Q: The target is a bacterial multi-ubiquitin domain-containing protein, or possibly one domain of it: MNDHKITILINQTPYHFEQDTLSPQNFRDAVHAPGEYEVWQILKSPDPEGQLPKDDLQVTSEVLIKSGQHYRVVPPGTFGGTDGV
The starting binder is a nanobody, numbered sequentially along its chain: QVKLEESGGGLVQAGGSLRLSCAASERPSDDDLTAWFRQAPGAEREFVAVIISDDDETYYADSVKGRFTISRDNAKVTVYLQMNNLKREDTAVYFCAVIVHRKVGGSDRFDVYWGQGTQVTVSS

Backbone model:
């Protein structure tokens, strides 16, 4: 019987979910991150030295997840999407 | 809590094969994942492979797909990583981990338990 599990990478670690949609807080909860941490989807533009993501998207609302996607949950200011907001 | 012991690492020539084992001190639950990671010198630890159920749901990093196979022996609480056609870039310390799924207040949370790592060195 096929499971409807979706396996994504968050901070290089695989996690599986039985739901298709995650909020930013769902990502933070999964990895025990404080509420000020930012959630980013890593889109095939690798982050070679932990510098600013080139094509990555900050996740600020619910997103549809699919197996094989890569995300990061990081302290504010780690990725350069927002300056000291 | 759960303790993990990796074995099977070593020195191998390019094109060769190795089989890594990860023995758990207790059987992981049905909702837990067991995964292999690796870390080359000067690099960030990277995901290699994960097994979710016995033989139906596995995922691999693109760099190892088709060459590495993760499998599990439920009778022994052991997860294996069969590594074929090894390349120099596969040289790393390989870690196994169990990702434990927890429900806390209706939220999904996960705790990760790591093994000590086993060195794999691929020579030319």
């Amino acid at each position: 019987m096929n499971d409807h599990k979706i396996t994504i990478l968050i901070n290089q670690t695989p996690y599986h979910f039985e739901q298709d949609t995650l909020s930013p807080q769902n990502f933070r909860d999964a990895v025990h991150a404080p509420g000020e941490y930012e959630v980013w989807q890593i889109l095939k533009s690798p982050d070679p030295e932990g510098q600013l993501p080139k094509d990555d998207l900050q996740v600020t609302s619910e997103v549809l997840i699919k197996s094989g996607q890569h995300y990061r949950v990081v302290p504010p200011g780690t990725f350069g999407g927002t300056d000291g907001v | 809590q759960v303790k993990l012991e990796e074995s099977g690492g070593g020195l191998v020539q390019a094109g060769g094969s190795l089989r890594l084992s990860c023995a758990a001190s207790e059987r992981p639950s049905d909702d837990d994942l067991t995964a292999w990671f690796r870390q080359a010198p000067g690099a960030e630890r990277e995901f290699v492979a994960v097994i979710i159920s016995d033989d139906d749901e596995t995922y691999y990093a693109d760099s190892v797909k088709g060459r590495f196979t993760i499998s599990r022996d439920n009778a022994k609480v052991t997860v294996y990583l069969q590594m074929n056609n090894l390349k120099r870039e596969d040289t790393a310390v390989y870690f196994c981990a169990v990702i434990v799924h927890r429900k806390v207040g209706g939220s999904d949370r996960f705790d990760v338990y790591w093994g000590q790592g086993t060195q794999v060195t691929v020579s030319s």
Where do they meet?

A: The nanobody covers the target's strand from T13 to F17, with CDR3 reaching helical D29 and A30 and nearby H32. All structures and binding outcomes here come from computational prediction, not measurement.

Q: How does the binder change I99→T alter the interaction?

A: It is predicted to be greatly diminished. I99, in CDR3, packs against the target's T13, P14 and Y15, whereas the mutant has no reliable placement. Threonine is probably too small and polar for this patch.

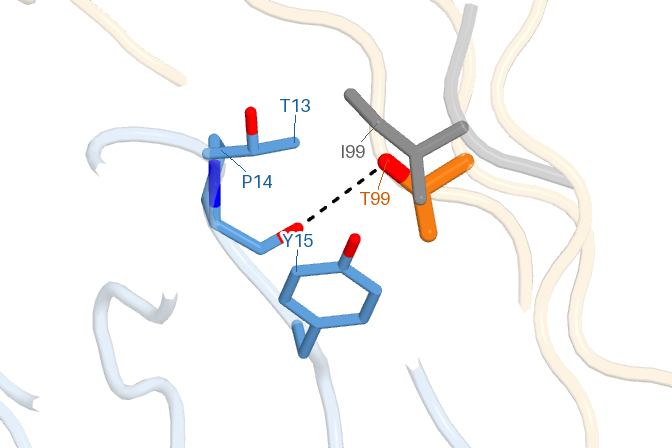
I99→T beside T13, P14 and Y15, with the old side chain gray, the new one orange and target residues blue. The close-ups each come from a single predicted structure, whose polar contacts are dashed; some don't hold up in repeat predictions, and the text doesn't count them.

Q: Up, down or flat: binding after Y59→I + I99→L + S107→V?

A: Down, as predicted. Besides I99, this alters CDR2's Y59, which rests on the target's T7 and S67, and CDR3's S107, whose hydrogen bond to target D29 valine cannot reproduce. The mutant's position is uncertain, and no single change can be blamed.

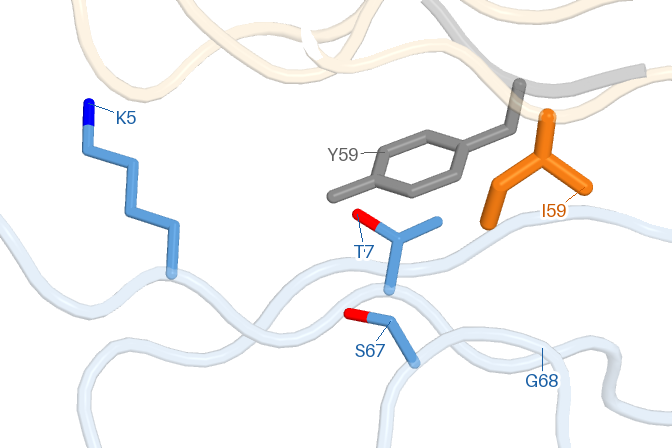
Y59→I near target K5, T7, S67 and G68.

Q: How would you categorise R109→I?

A: Affinity-neutral in the prediction. This CDR3 arginine hydrogen-bonds to and packs against the target's H32. Isoleucine keeps only the packing, suggesting the hydrogen bond is dispensable.

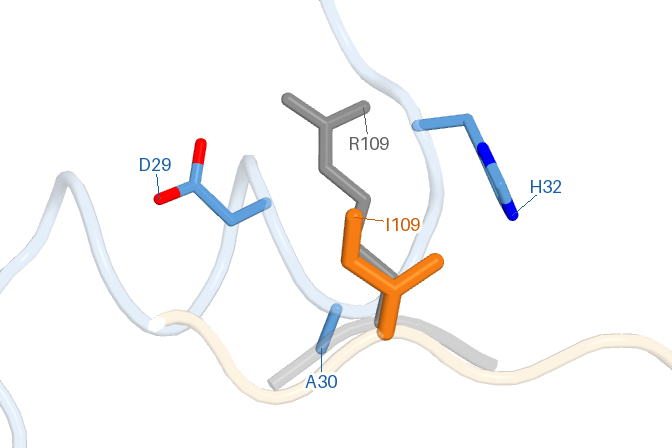
R109→I near target D29, A30 and H32.

Q: What does D31→A + L33→P + I99→V mean for complex formation?

A: It is predicted to be strongly disfavoured, with no dependable arrangement. In CDR1, D31 makes a backbone hydrogen bond to target H16, and L33 covers target P14, Y15 and H16. Proline may distort that loop while valine shortens the contact at 99, but the effects are inseparable.

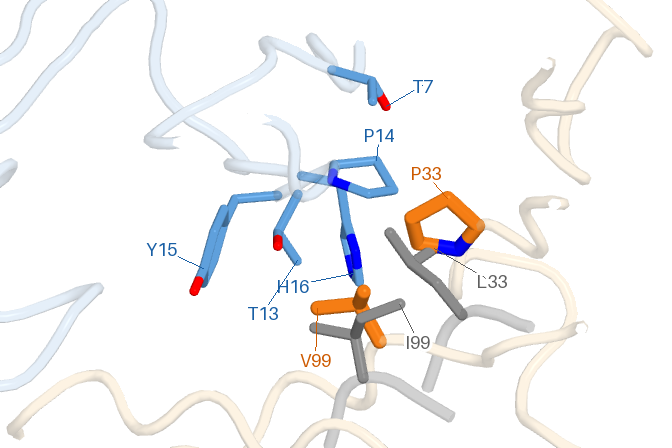
L33→P and I99→V around target P14, Y15 and H16.

Q: What does A35→Y do to the interaction?

A: It is expected to loosen it severely. CDR1's small A35 sits against the target's P14, and with tyrosine the binder finds no convincing fit. There is probably no room for the ring.

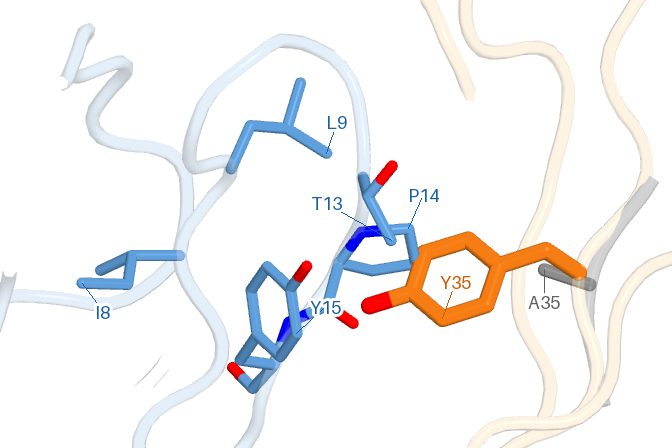
A35→Y, overlaid on the earlier pose, near target T13, P14 and Y15.

Q: How does L33→N affect the interaction?

A: It is diminished in the prediction. Asparagine hydrogen-bonds to and touches target H16 but gives up leucine's packing on P14 and Y15. Binder I52 and D54 gain contacts with target T7 and K5, apparently too little to replace that nonpolar cover.

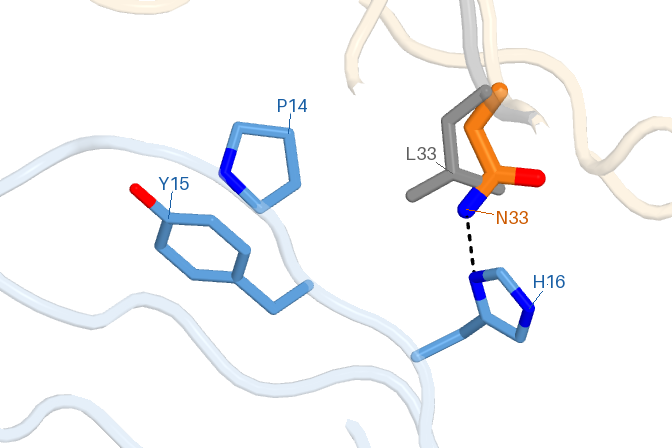
L33→N beside target P14, Y15 and H16.

Q: Which way does binding go with D31→Q + I99→T + D108→Y?

A: Sharply down, by prediction, and the binding mode is unresolved. CDR3's D108 originally packs on target F17. I99→T is very damaging alone, so this says little about the other changes.

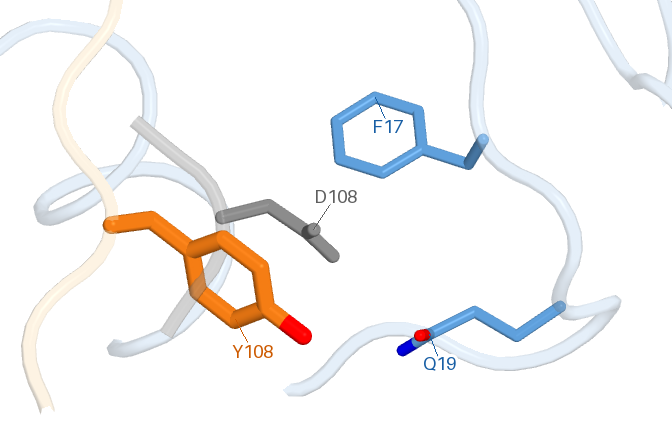
D108→Y, overlaid on the earlier pose, near target F17 and Q19.

Q: What category does H101→K fall into?

A: Strongly affinity-enhancing, as computed. The CDR3 histidine has no steady target contact, whereas lysine packs on target H16 and hydrogen-bonds to its backbone. Its longer, flexible chain probably supplies the reach. Binder I52 also gains contact with target T7. This mutant becomes the running best.

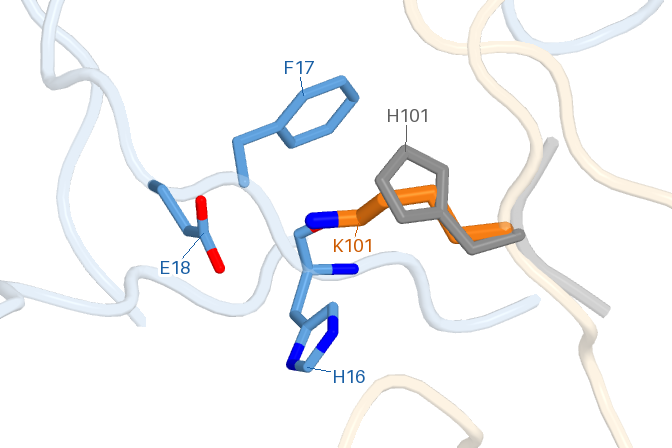
H101→K beside target H16, F17 and E18.

Q: What is the outlook for the complex with L33→S + I52→F + I99→P?

A: Its formation is predicted to be heavily disfavoured, with no trustworthy pose. Both nonpolar side chains over the target's P14 and Y15 shrink, while CDR2's I52 becomes bulkier beside T7. Any of these could contribute.

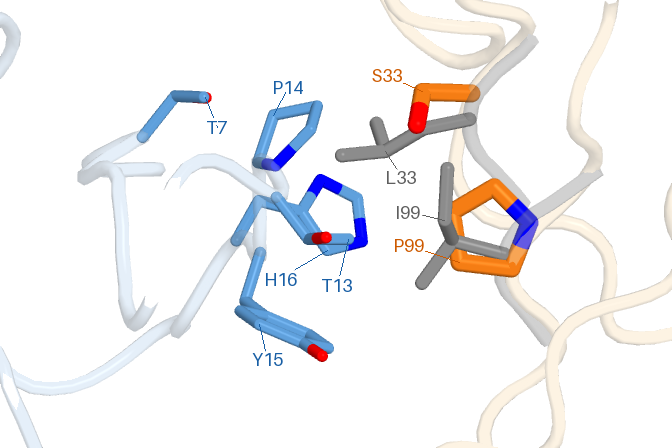
I99→P and L33→S, overlaid on the earlier pose, around target P14, Y15 and H16.

Q: What happens to the interaction with D31→N + Y59→V + I99→W?

A: It loosens greatly in the model, leaving the placement uncertain. In the running best, D31 forms a salt bridge with target K5 and Y59 hydrogen-bonds to target S67. The replacements lack the necessary charge and hydroxyl, and tryptophan may crowd P14 and Y15.

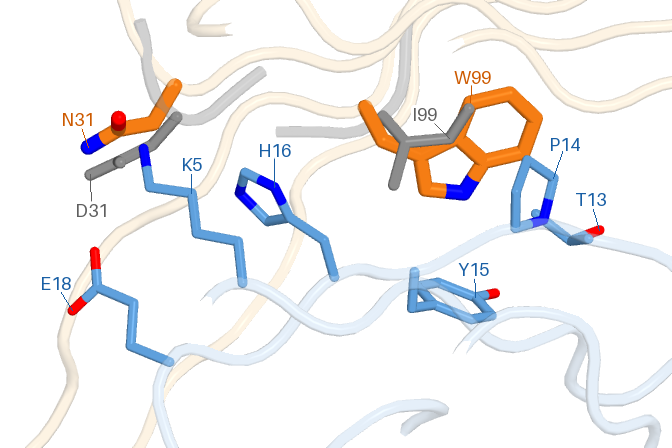
I99→W and D31→N, overlaid on the earlier pose, near target K5, P14, Y15 and H16.

Q: How does Y59→M alter the interaction?

A: It is predicted to be enhanced. Methionine trades tyrosine's hydrogen bond and packing at target S67 for packing on T7. A flexible nonpolar chain may settle better against that strand. The change joins K101 in the running best.

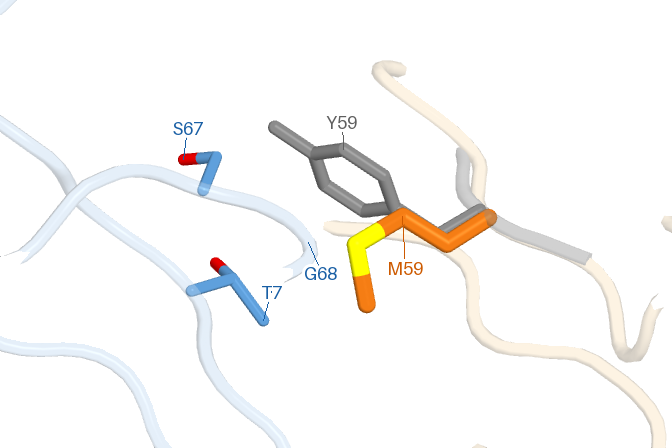
Y59→M near target T7, S67 and G68.

Q: Is binding up, down or flat after R109→M?

A: Flat, in the prediction. Arginine here has a salt bridge to target D29 and a hydrogen bond to H32; methionine simply packs on both. Binder D30 also loses a backbone hydrogen bond to target K5. As with isoleucine, packing seems sufficient. The running best keeps arginine.

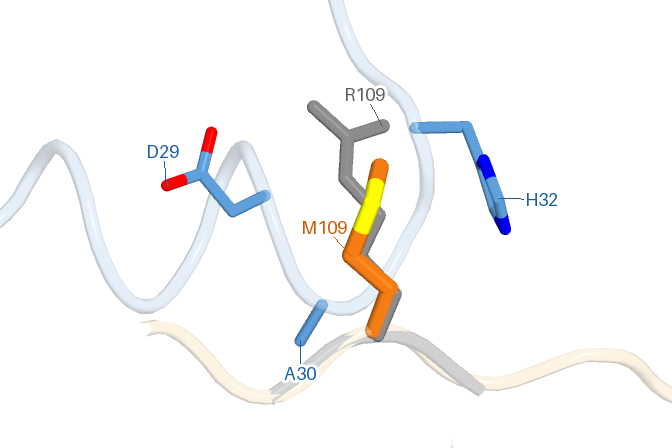
R109→M near target D29, A30 and H32.

Q: How would you classify I99→W alone?

A: Severely affinity-reducing, as modelled. Isoleucine's fit on target P14 and Y15 gives way to an unsettled pose. Together with threonine's result, this suggests the position needs both nonpolar character and the proper size.

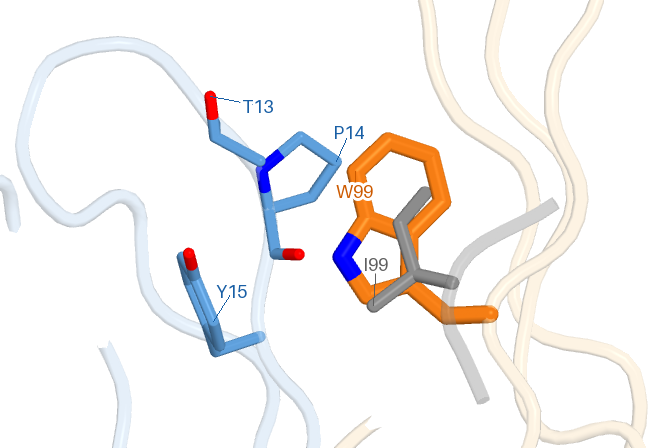
I99→W beside target T13, P14 and Y15.

Q: How does complex formation respond to D108→G?

A: It is predicted to be strongly disfavoured. Aspartate packs on target F17, while glycine only grazes D29 and A30. Binder K101 loses its hold on target H16, and binder D30 its bond to K5. Glycine may let CDR3 slip out of shape.

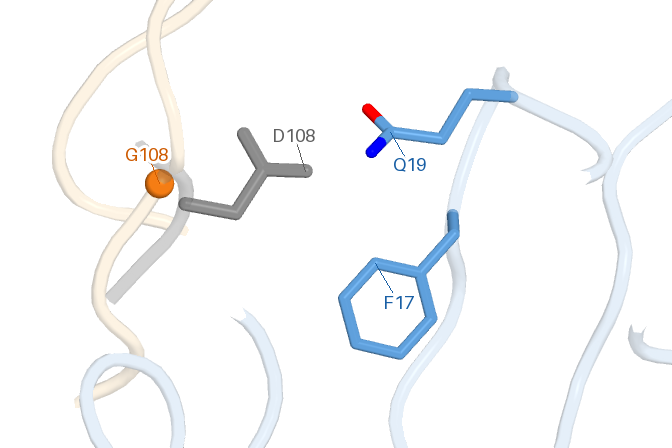
D108→G near target F17 and Q19.

Q: What does I52→N + R109→M + F110→M do to the interaction?

A: It is expected to loosen it greatly. Asparagine hardly reaches target K5 or T7, and M109 retains only packing on H32. At CDR3's 110, methionine preserves the backbone bonds to target A30 and H32 and packing on Y15 and F17, but loses phenylalanine's packing on H16 and A30. R109→M is neutral alone, so suspicion falls on the other two.

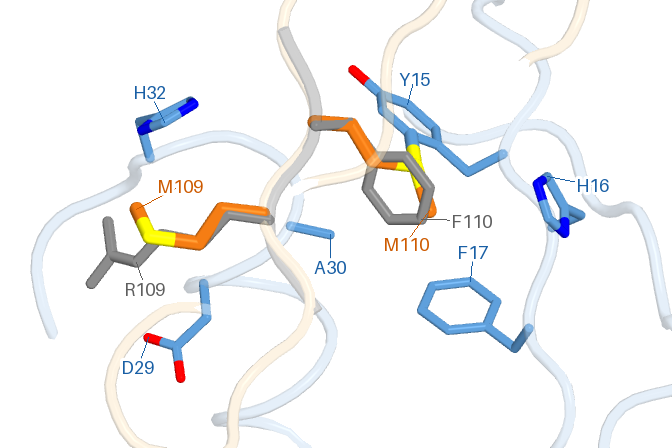
F110→M and R109→M among target Y15, H16, F17, D29, A30 and H32.

Q: How does L33→M + I52→D + R109→M affect the interaction?

A: It is enhanced in the prediction. M33 keeps leucine's contacts with target P14, Y15 and H16, and M109 packs on D29 and H32. D52 exchanges packing on T7 for a hydrogen bond to H16 and a salt bridge with K5, which binder D31 relinquishes. An acid plausibly suits these neighbours, though its contribution is not isolated. All three enter the running best.

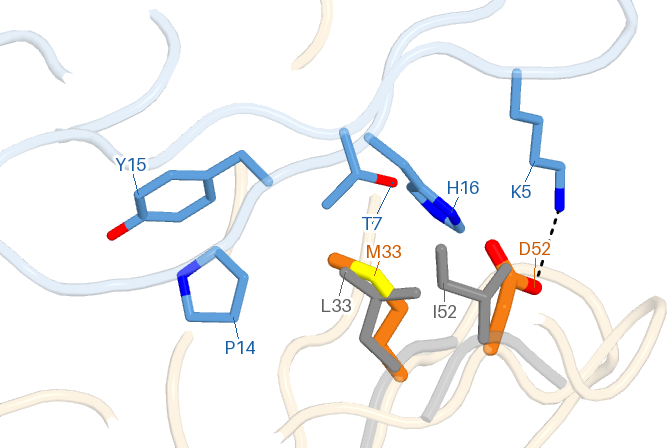
L33→M and I52→D near target K5, T7, P14, Y15 and H16.

Q: Where does binding go with M33→L + D52→P + K101→H?

A: Down, as computed. Leucine touches the same residues as methionine, but proline merely packs on target H16, losing both polar links, and histidine drops lysine's contact with H16. Binder D31 regains its bridge to K5 but loses its backbone bond to H16. The weaker grip around H16 may explain the decline.

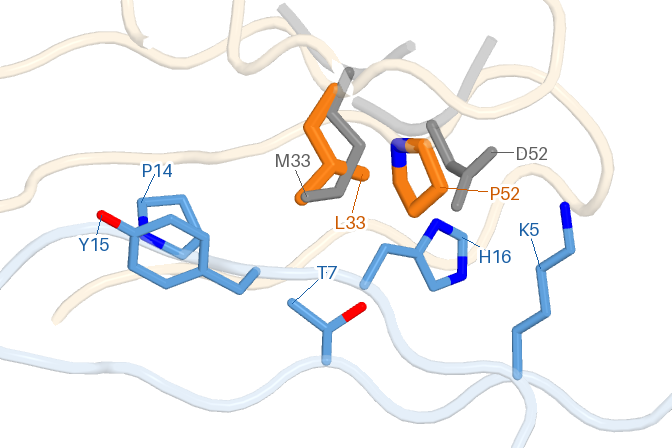
M33→L and D52→P near target K5, P14, Y15 and H16.

Q: What category fits K101→L + G106→S + S107→R?

A: Affinity-neutral, by prediction. Leucine loses contact with target H16, and CDR3's 106 has no steady contact before or after. R107 replaces serine's hydrogen bond to target D29 with a salt bridge. That may offset the losses, which include binder D52 and D54's contacts with K5 and D108's with F17. The running best stands.

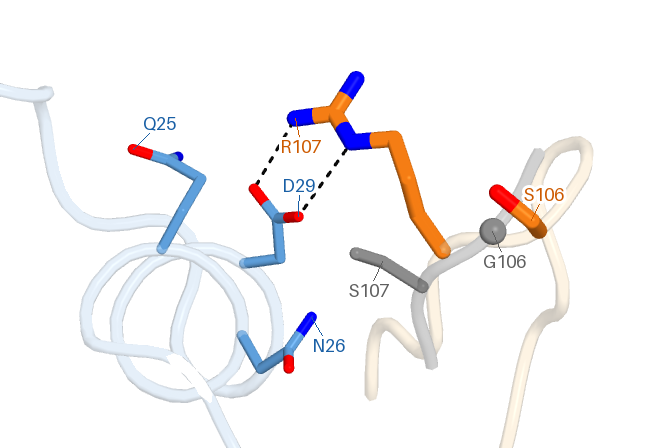
S107→R and G106→S near target Q25, N26 and D29.

Q: Which design is best overall?

A: The one carrying L33→M + I52→D + Y59→M + H101→K + R109→M, predicted to bind far better than the start, with a confidently modelled interface: QVKLEESGGGLVQAGGSLRLSCAASERPSDDDMTAWFRQAPGAEREFVAVIDSDDDETMYADSVKGRFTISRDNAKVTVYLQMNNLKREDTAVYFCAVIVKRKVGGSDMFDVYWGQGTQVTVSS

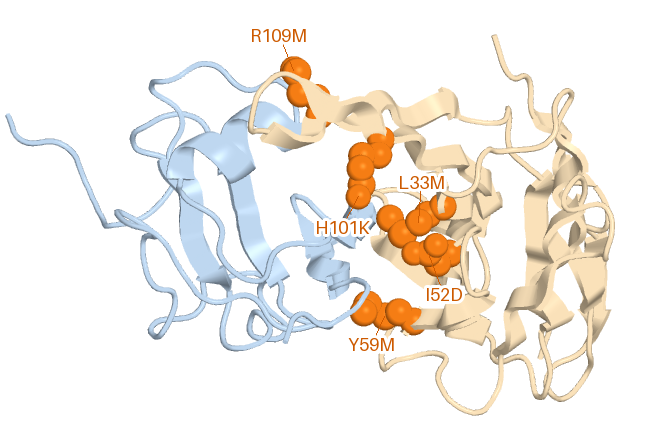
The final complex, target pale blue and binder pale orange, with changed side chains as orange spheres.

Q: What does this target want from a binder?

A: The predictions favour close nonpolar packing around the target's P14 and Y15: isoleucine at binder position 99, methionine or leucine at 33, and small alanine at 35, supported by F37, F47 and V50. F110 spans target Y15 to F17 and A30, and D108 appears to steady CDR3 against F17.

Around that core, they favour lysine at 101 reaching target H16, methionine at 59 against T7 and, less certainly, aspartate at 52 pairing with K5. Position 109 accepts arginine, isoleucine or methionine beside H32. They argue against bulky rings at 35 or 99, small polar side chains at 33 or 99, and glycine at 108.